# Editing a nanobody against a sigma-70 region 4 protein

The target is an RNA polymerase sigma-70 region 4 domain-containing protein from Methylophaga sp.

Target sequence: MTKIPSFIELKSILSTLTEKEARVIIARFGLKDRKAQTLELVGKSFGVTRERISQIEAKALPKLWTKALHLKAKPEDYLD

Starting nanobody, numbered sequentially rather than by an antibody scheme: EVQLVESGGGLVQAGGSLRLSCVASGINYVQIMQAWYRQPPGNERDWVATILLTSVRYADSVKGRFTVSRDNAKNTLYLQMNSLEPEDTATYYCWDFDDKIWGQGTLVTVSS

Co-folded model of the target and the binder:
């Protein structure tokens, strides 16, 4: 039996987001550099308020859940 | 090579609390989506909770009693278990959706 290859890639998870949403999520949670930033710091980088960053994050999270739930790889498929 | 190691399990009285840890090693990126599962003795592995970034969803049987958090700097996923009941007895596993691997598990025994 061939193992199902690899893992959830960053691009696949983020694919339902707009470019701005993806950039905010990446910066907020440190997805590329492992350094999560506060809402305030990300807002400063994007020239918007921390509340606006929070709103963007709040709109992005349901989209990420939807994409994650539609992924074919399920943990139960990897049991011995 | 990515490995997940759970710890923090043990014997606890009903009504007690435990905090489990799942440490990921061998990665150089932030994990996006992980889950806790548990396998009661002689039963199938049951879903407990899933974390996506900072957003968490819980099985109905543990809502209000269990809390998931993550420390991305340490690549560590936590499960805080409060108000433990004998039916919470199980081997607890972490699962990483990013790398599609299970940890080895940590046993939690809740006595009455």

Every structure here is predicted, and every effect comes from comparing computed interfaces, not from measurement.

## Leu53 to Ser

The modeled complex suggests that Leu53 to Ser greatly loosens binding compared with the starting nanobody, our first template. In the binder's CDR2 loop, Leu53 rests against target Phe29, whereas the serine design has no reliable placement on the target. A small hydroxyl group is probably a poor partner for that aromatic surface, and leucine stays.

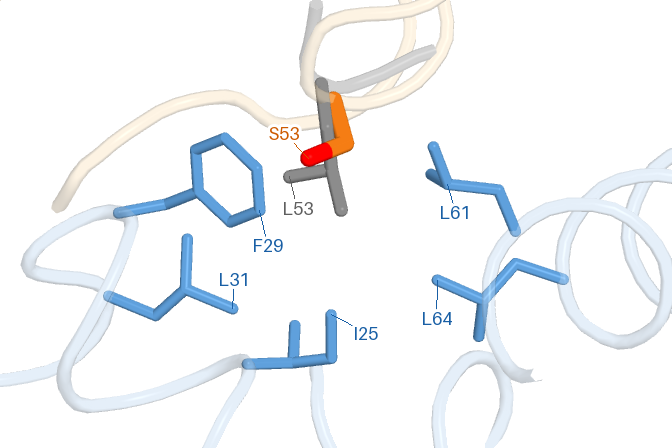
Leu53 to Ser, overlaid on the template's pose near target Phe29 and Leu61, with the old side chain gray, the new one orange and target residues blue. Throughout, dashed lines are the polar contacts of just the one model drawn; a bond that most other predictions lack is treated as absent in the text.

## Arg57 to Val

My guess from the prediction is that Arg57 to Val weakens binding. Arg57 of CDR2 lies against target Trp65, and with valine the binding arrangement becomes uncertain. Arginine's long chain and flat, charged tip can cover an indole ring that short, branched valine may struggle to reach. The template keeps arginine.

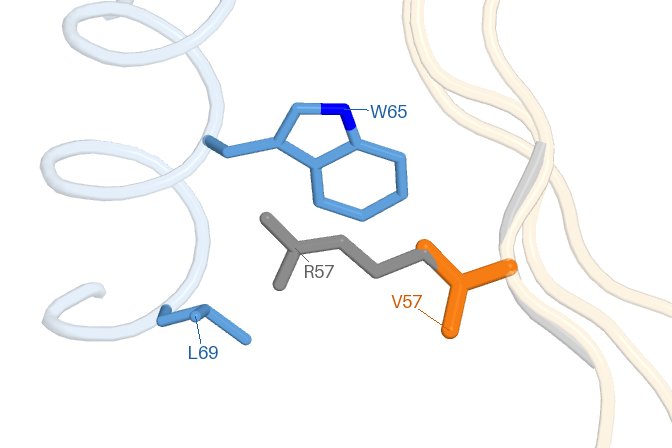
Arg57 to Val, overlaid on the template's pose beside target Trp65 and Leu69.

## Leu52 to Trp

Leu52 to Trp versus the template: a large advantage in predicted binding to the template. Leu52, also in CDR2, nestles against Leu64 and Trp65 on a target helix. Tryptophan is hydrophobic too, yet yields no convincing complex, perhaps because its rings do not fit the space.

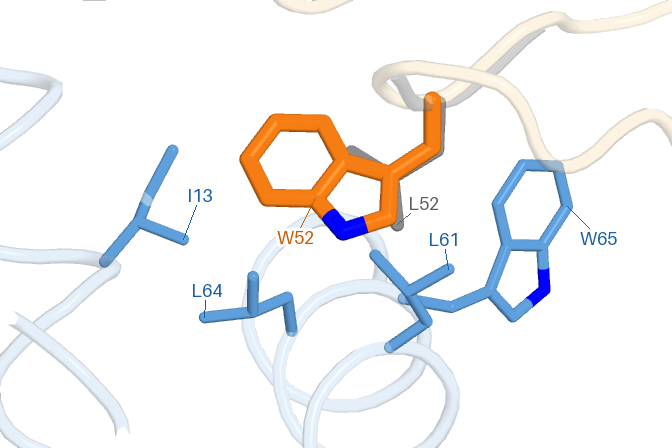
Leu52 to Trp, with target Leu61, Leu64 and Trp65.

## Leu53 to Ala

Evaluated in the model, Leu53 to Ala neither helps nor hurts binding appreciably. Alanine still meets target Phe29, but the nanobody shifts. In CDR1, Tyr29 gains target Phe7 and Lys11, and Val30 forms a backbone hydrogen bond with target Leu31. Losses include binder Thr54's contact with Phe29.

The gains may offset the losses, and the contrast with serine suggests that nonpolar character matters more here than size. The template is unchanged.

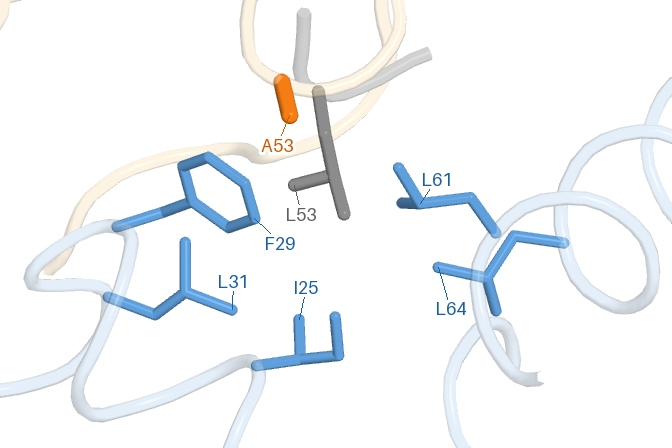
Leu53 to Ala, with target Phe29, Leu31 and Leu61.

## Leu52 to Gln

Let's talk about Leu52 to Gln. It is predicted to hurt binding badly. Where leucine fits against target Leu64 and Trp65, glutamine leaves the model unsure how the proteins meet. Its amide likely pays a penalty for leaving water to face these hydrophobic side chains, so leucine remains.

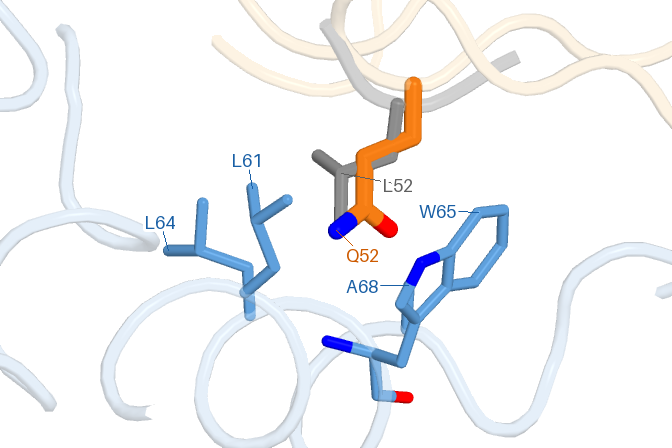
Leu52 to Gln, with target Leu64, Trp65 and Ala68.

## Ser55 to Leu

Against the target, the Ser55 to Leu design is predicted to perform better than the template. This CDR2 serine touches target Leu61 and Trp65 and hydrogen bonds to the latter. Leucine gives up the bond but keeps both neighbors, and its larger nonpolar surface apparently more than repays the loss. This design becomes the template.

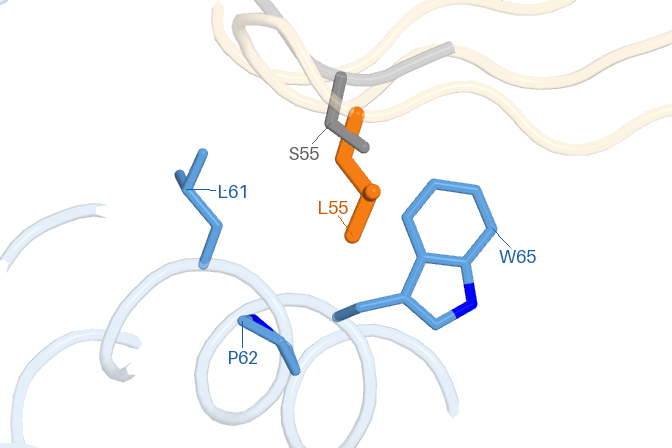
Ser55 to Leu, with target Leu61, Pro62 and Trp65.

## Lys100 to Val

The modeled complex suggests that Lys100 to Val tightens binding. In the template, this CDR3 lysine forms a salt bridge with target Glu9 and leans on target Ala73 and Tyr78. Valine drops the bridge and retains the other contacts. Hydrogen bonds also appear from binder Thr54 to target Glu57 and from binder Trp102 to the backbone of Tyr78.

A compact hydrophobic residue may let the surrounding interface settle more snugly. Val100 is carried forward.

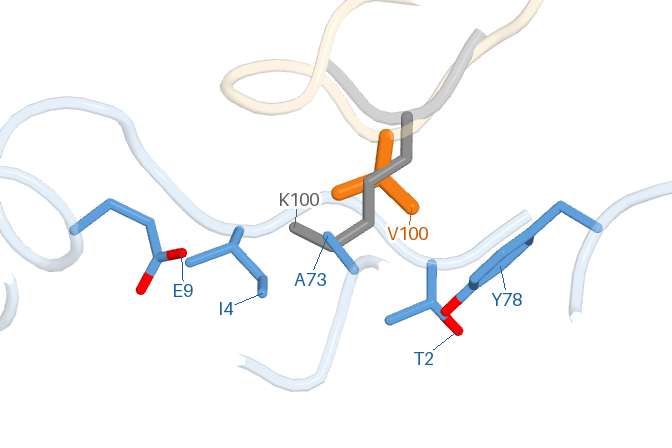
Lys100 to Val, with target Glu9, Ala73 and Tyr78.

## Asn28 to Thr, Tyr29 to Asp and Asp99 to Ser

I expect from the model that Asn28 to Thr, Tyr29 to Asp and Asp99 to Ser together strengthen binding. In CDR1, position 28 keeps its backbone hydrogen bond to target Arg34, while position 29 trades contact with target Ser6 for a salt bridge to that arginine. In CDR3, Ser99 grazes target Lys3, where aspartate has no lasting partner.

Binder Met33 also gains target Leu69 and Lys72, and binder Phe97 gains Lys72. The new charge pair is an appealing explanation, but no edit can be credited alone. All three enter the template.

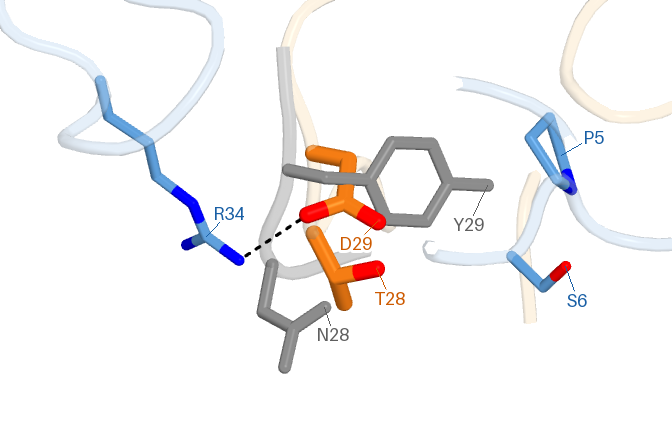
Tyr29 to Asp and Asn28 to Thr, with target Pro5, Ser6 and Arg34.

## Asp29 to Glu, Thr50 to Ile and Ser99 to Lys

Asp29 to Glu, Thr50 to Ile and Ser99 to Lys versus the template: predicted binding strongly favors the template. Glu29 keeps the negative charge but only brushes target Arg34, losing the salt bridge. Ile50 in CDR2 meets target Trp65 as threonine does, and Lys99 skims target Ile4 and Ser6 instead of Lys3.

Binder Met33 loses target Leu69 and Lys72, and binder Thr54 loses its hydrogen bond. With such scattered losses, the responsible edit is unclear.

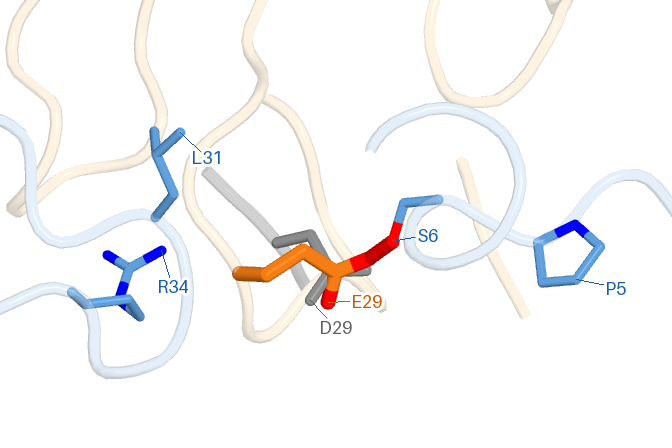
Asp29 to Glu, with target Ser6, Leu31 and Arg34.

## Phe97 to Leu

When binding is computed for Phe97 to Leu, the edit hurts severely. The CDR3 phenylalanine sits against target Lys72 and Pro75, while leucine meets target Ile8 and Ala73 in a shifted complex. Binder Asp98 loses its salt bridge to Lys72, and binder Met33 parts from Lys72 and Leu69. The broad ring plausibly holds this region in register, and it stays.

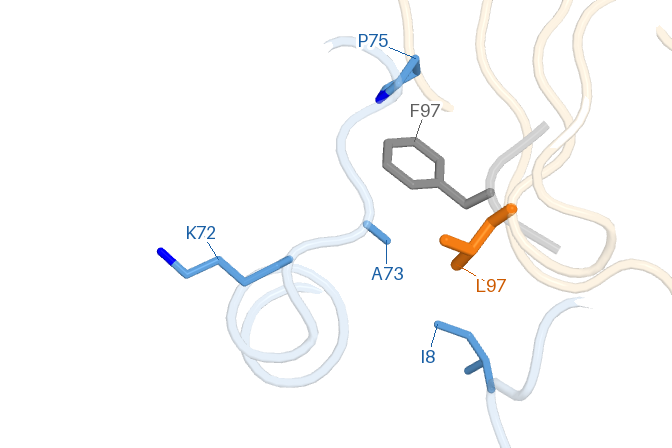
Phe97 to Leu, with target Ile8, Lys72, Ala73 and Pro75.

## Leu52 to Thr

Consider Leu52 to Thr. It sharply reduces predicted binding, and no dependable arrangement replaces leucine's fit against target Leu64 and Trp65. Threonine is shorter and more polar. Together with tryptophan and glutamine, it suggests that this site needs both leucine's shape and its hydrophobicity.

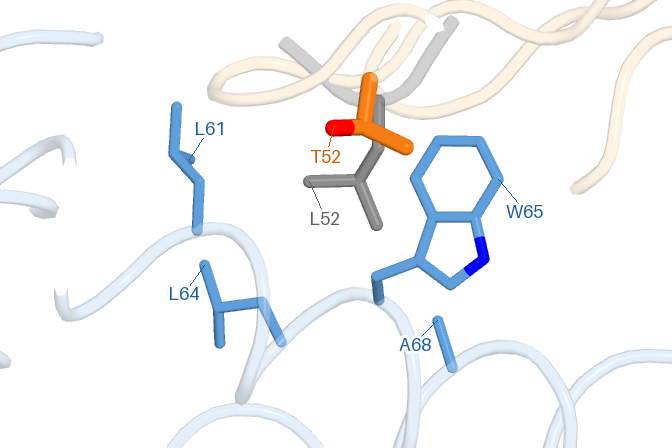
Leu52 to Thr, overlaid on the template's pose beside target Leu64 and Trp65.

## Ser99 to His

Against the target, the Ser99 to His design is expected to perform on par with the template. Serine's faint contact with target Lys3 gives way to histidine resting on target Phe7, but binder Asp29 loses its bridge to target Arg34. The two effects may cancel, and serine is retained.

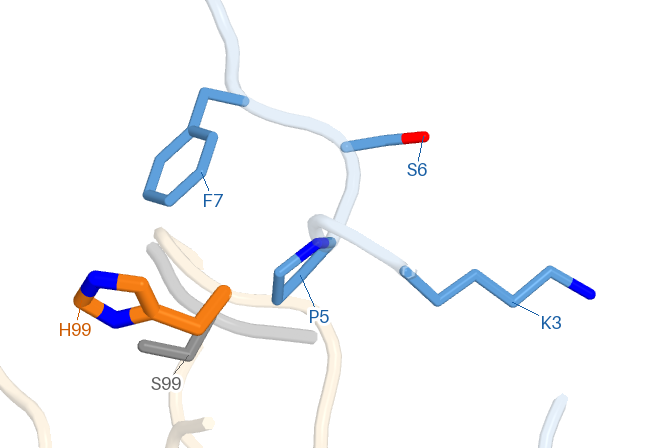
Ser99 to His, with target Lys3 and Phe7.

## Ile101 to Gln

The modeled complex suggests that Ile101 to Gln leaves binding about the same. Neither side chain at this CDR3 position holds a consistent contact with the target, which probably explains why polarity matters so little. The template keeps isoleucine.

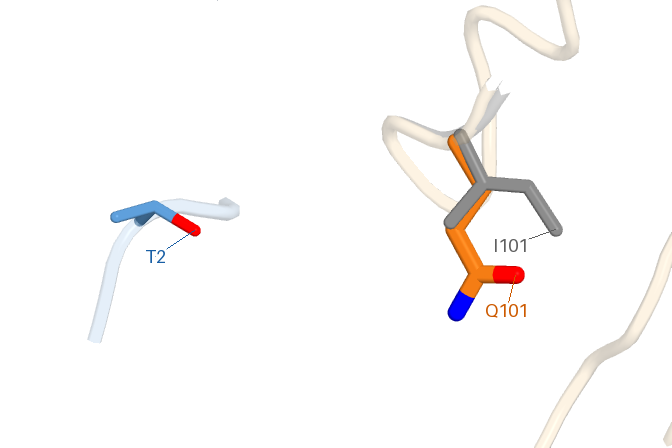
Ile101 to Gln, with target Thr2.

## Leu52 to Ala, Arg57 to Gln and Phe97 to Tyr

My reading of the prediction is that Leu52 to Ala, Arg57 to Gln and Phe97 to Tyr greatly weaken binding. The first two alter residues touching target Trp65, and the third adds a hydroxyl to the ring beside target Lys72 and Pro75. The design cannot be placed with any certainty and is set aside. Earlier results make losing Leu52 a likely contributor, but tyrosine's own effect remains unknown.

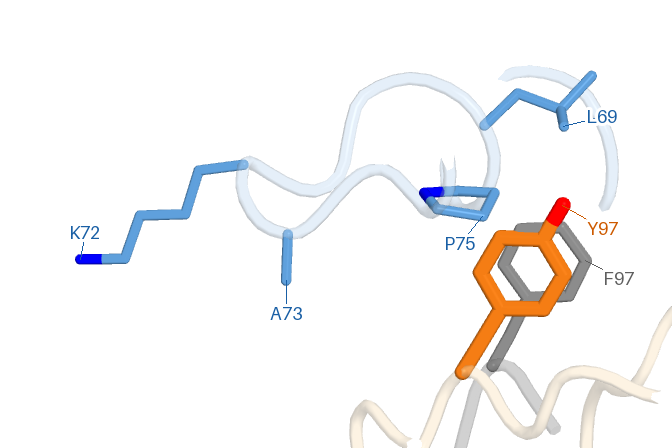
Phe97 to Tyr, with target Leu69, Lys72 and Pro75.

## Gln34 to Glu, Ser99 to Asn and Val100 to Lys

Gln34 to Glu, Ser99 to Asn and Val100 to Lys versus the template: a wide lead in modeled binding for the template. Position 34 in CDR1 has no stable target partner either way, and Asn99 just reaches target Ile4 rather than Lys3. Lys100 keeps target Ala73 and Tyr78 but lacks valine's contact with Lys3, and binder Asp29 loses its salt bridge.

This agrees with the earlier preference for valine, though the contacts do not fully explain so large a drop.

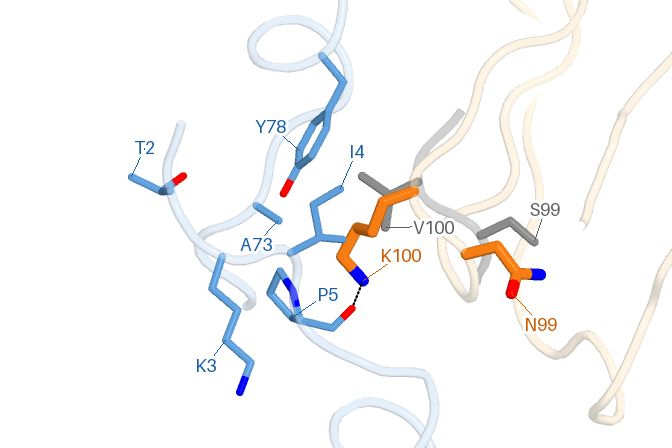
Val100 to Lys and Ser99 to Asn, with target Lys3, Ile4, Ala73 and Tyr78.

## Leu55 to Tyr, Ser99 to Asn and Val100 to Arg

Evaluated together, Leu55 to Tyr, Ser99 to Asn and Val100 to Arg hurt predicted binding. Tyr55 retains leucine's contacts with target Leu61, Pro62 and Trp65, while Asn99 finds no regular partner. Arg100 keeps target Tyr78 but exchanges Lys3 and Ala73 for Phe7 and a hydrogen bond to Pro5's backbone.

Binder Ile32 and Met33 gain target Ile8, while Met33 and Phe97 lose target Lys72. The trade appears unfavorable, and the template stands.

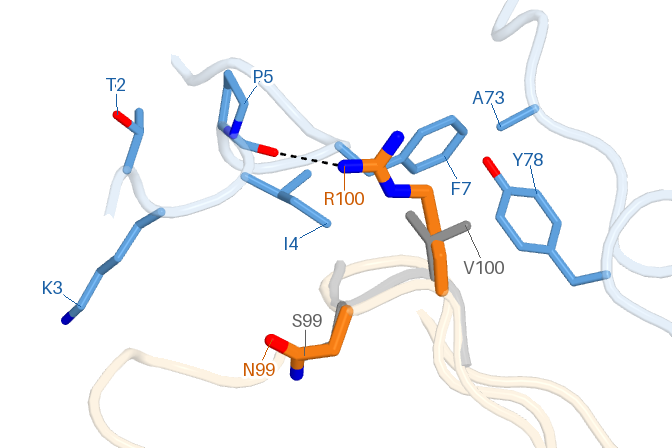
Val100 to Arg and Ser99 to Asn, with target Pro5, Phe7 and Tyr78.

## Leu55 to Phe, Phe97 to Glu and Asp98 to Met

Let's look at Leu55 to Phe, Phe97 to Glu and Asp98 to Met. They are predicted to hurt binding greatly. The nanobody shifts, and Phe55 keeps target Leu61 but leaves Pro62 and Trp65 for Phe29. Glu97 loses target Pro75 and takes over Asp98's salt bridge with target Lys72.

Met98 lies along target Ile8, Glu9, Leu10 and Ile13, with a backbone hydrogen bond to Ile8. These additions seemingly cannot compensate for the lost contacts, which include binder Asp29's salt bridge. None of the edits is kept.

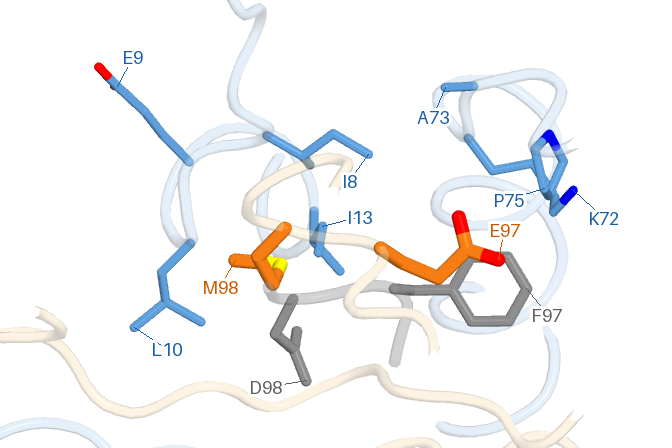
Asp98 to Met and Phe97 to Glu, with target Ile8, Leu10, Lys72 and Pro75.

## The resulting design and what the target favors

The best design combines Asn28 to Thr, Tyr29 to Asp, Ser55 to Leu, Asp99 to Ser and Lys100 to Val. It is predicted to bind far better than the starting nanobody, with a confidently modeled interface.

Final sequence: EVQLVESGGGLVQAGGSLRLSCVASGITDVQIMQAWYRQPPGNERDWVATILLTLVRYADSVKGRFTVSRDNAKNTLYLQMNSLEPEDTATYYCWDFDSVIWGQGTLVTVSS

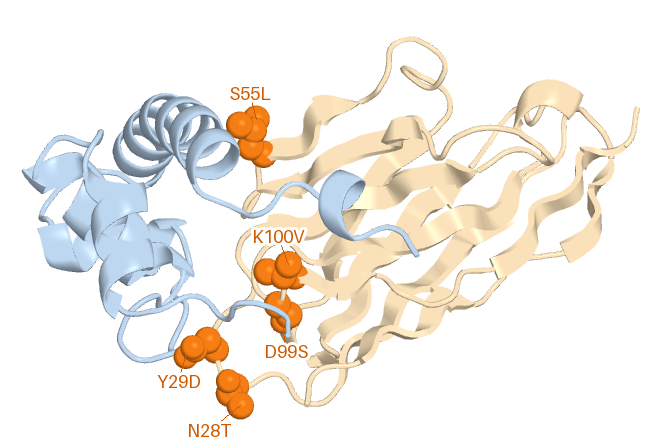
The whole final complex, with the target pale blue, the binder pale orange and side chains that differ from the start as orange spheres.

The predictions favor a largely hydrophobic CDR2 against target Phe29, Leu61, Leu64 and Trp65. That means leucine at binder positions 52 and 55 and a nonpolar residue at 53, with Arg57 alongside Trp65.

In CDR3, they favor aromatic Phe97 against target Lys72 and Pro75, and compact Val100 against target Ala73 and Tyr78. Binder Trp95 and framework Tyr37, Arg45 and Trp102 complete this patch, though no edit tests them. Binder Asp29 and Asp98 pair with target Arg34 and Lys72 respectively, but neither is edited alone. Positions 99 and 101 each tolerate the single edit tried.

The predictions argue against replacing Leu52 or Phe97, placing serine at 53 or valine at 57, and putting a long, positively charged side chain at 100. They also discourage gaining contacts near the target's N-terminus at the expense of those that binder Met33 makes with target Leu69 and Lys72.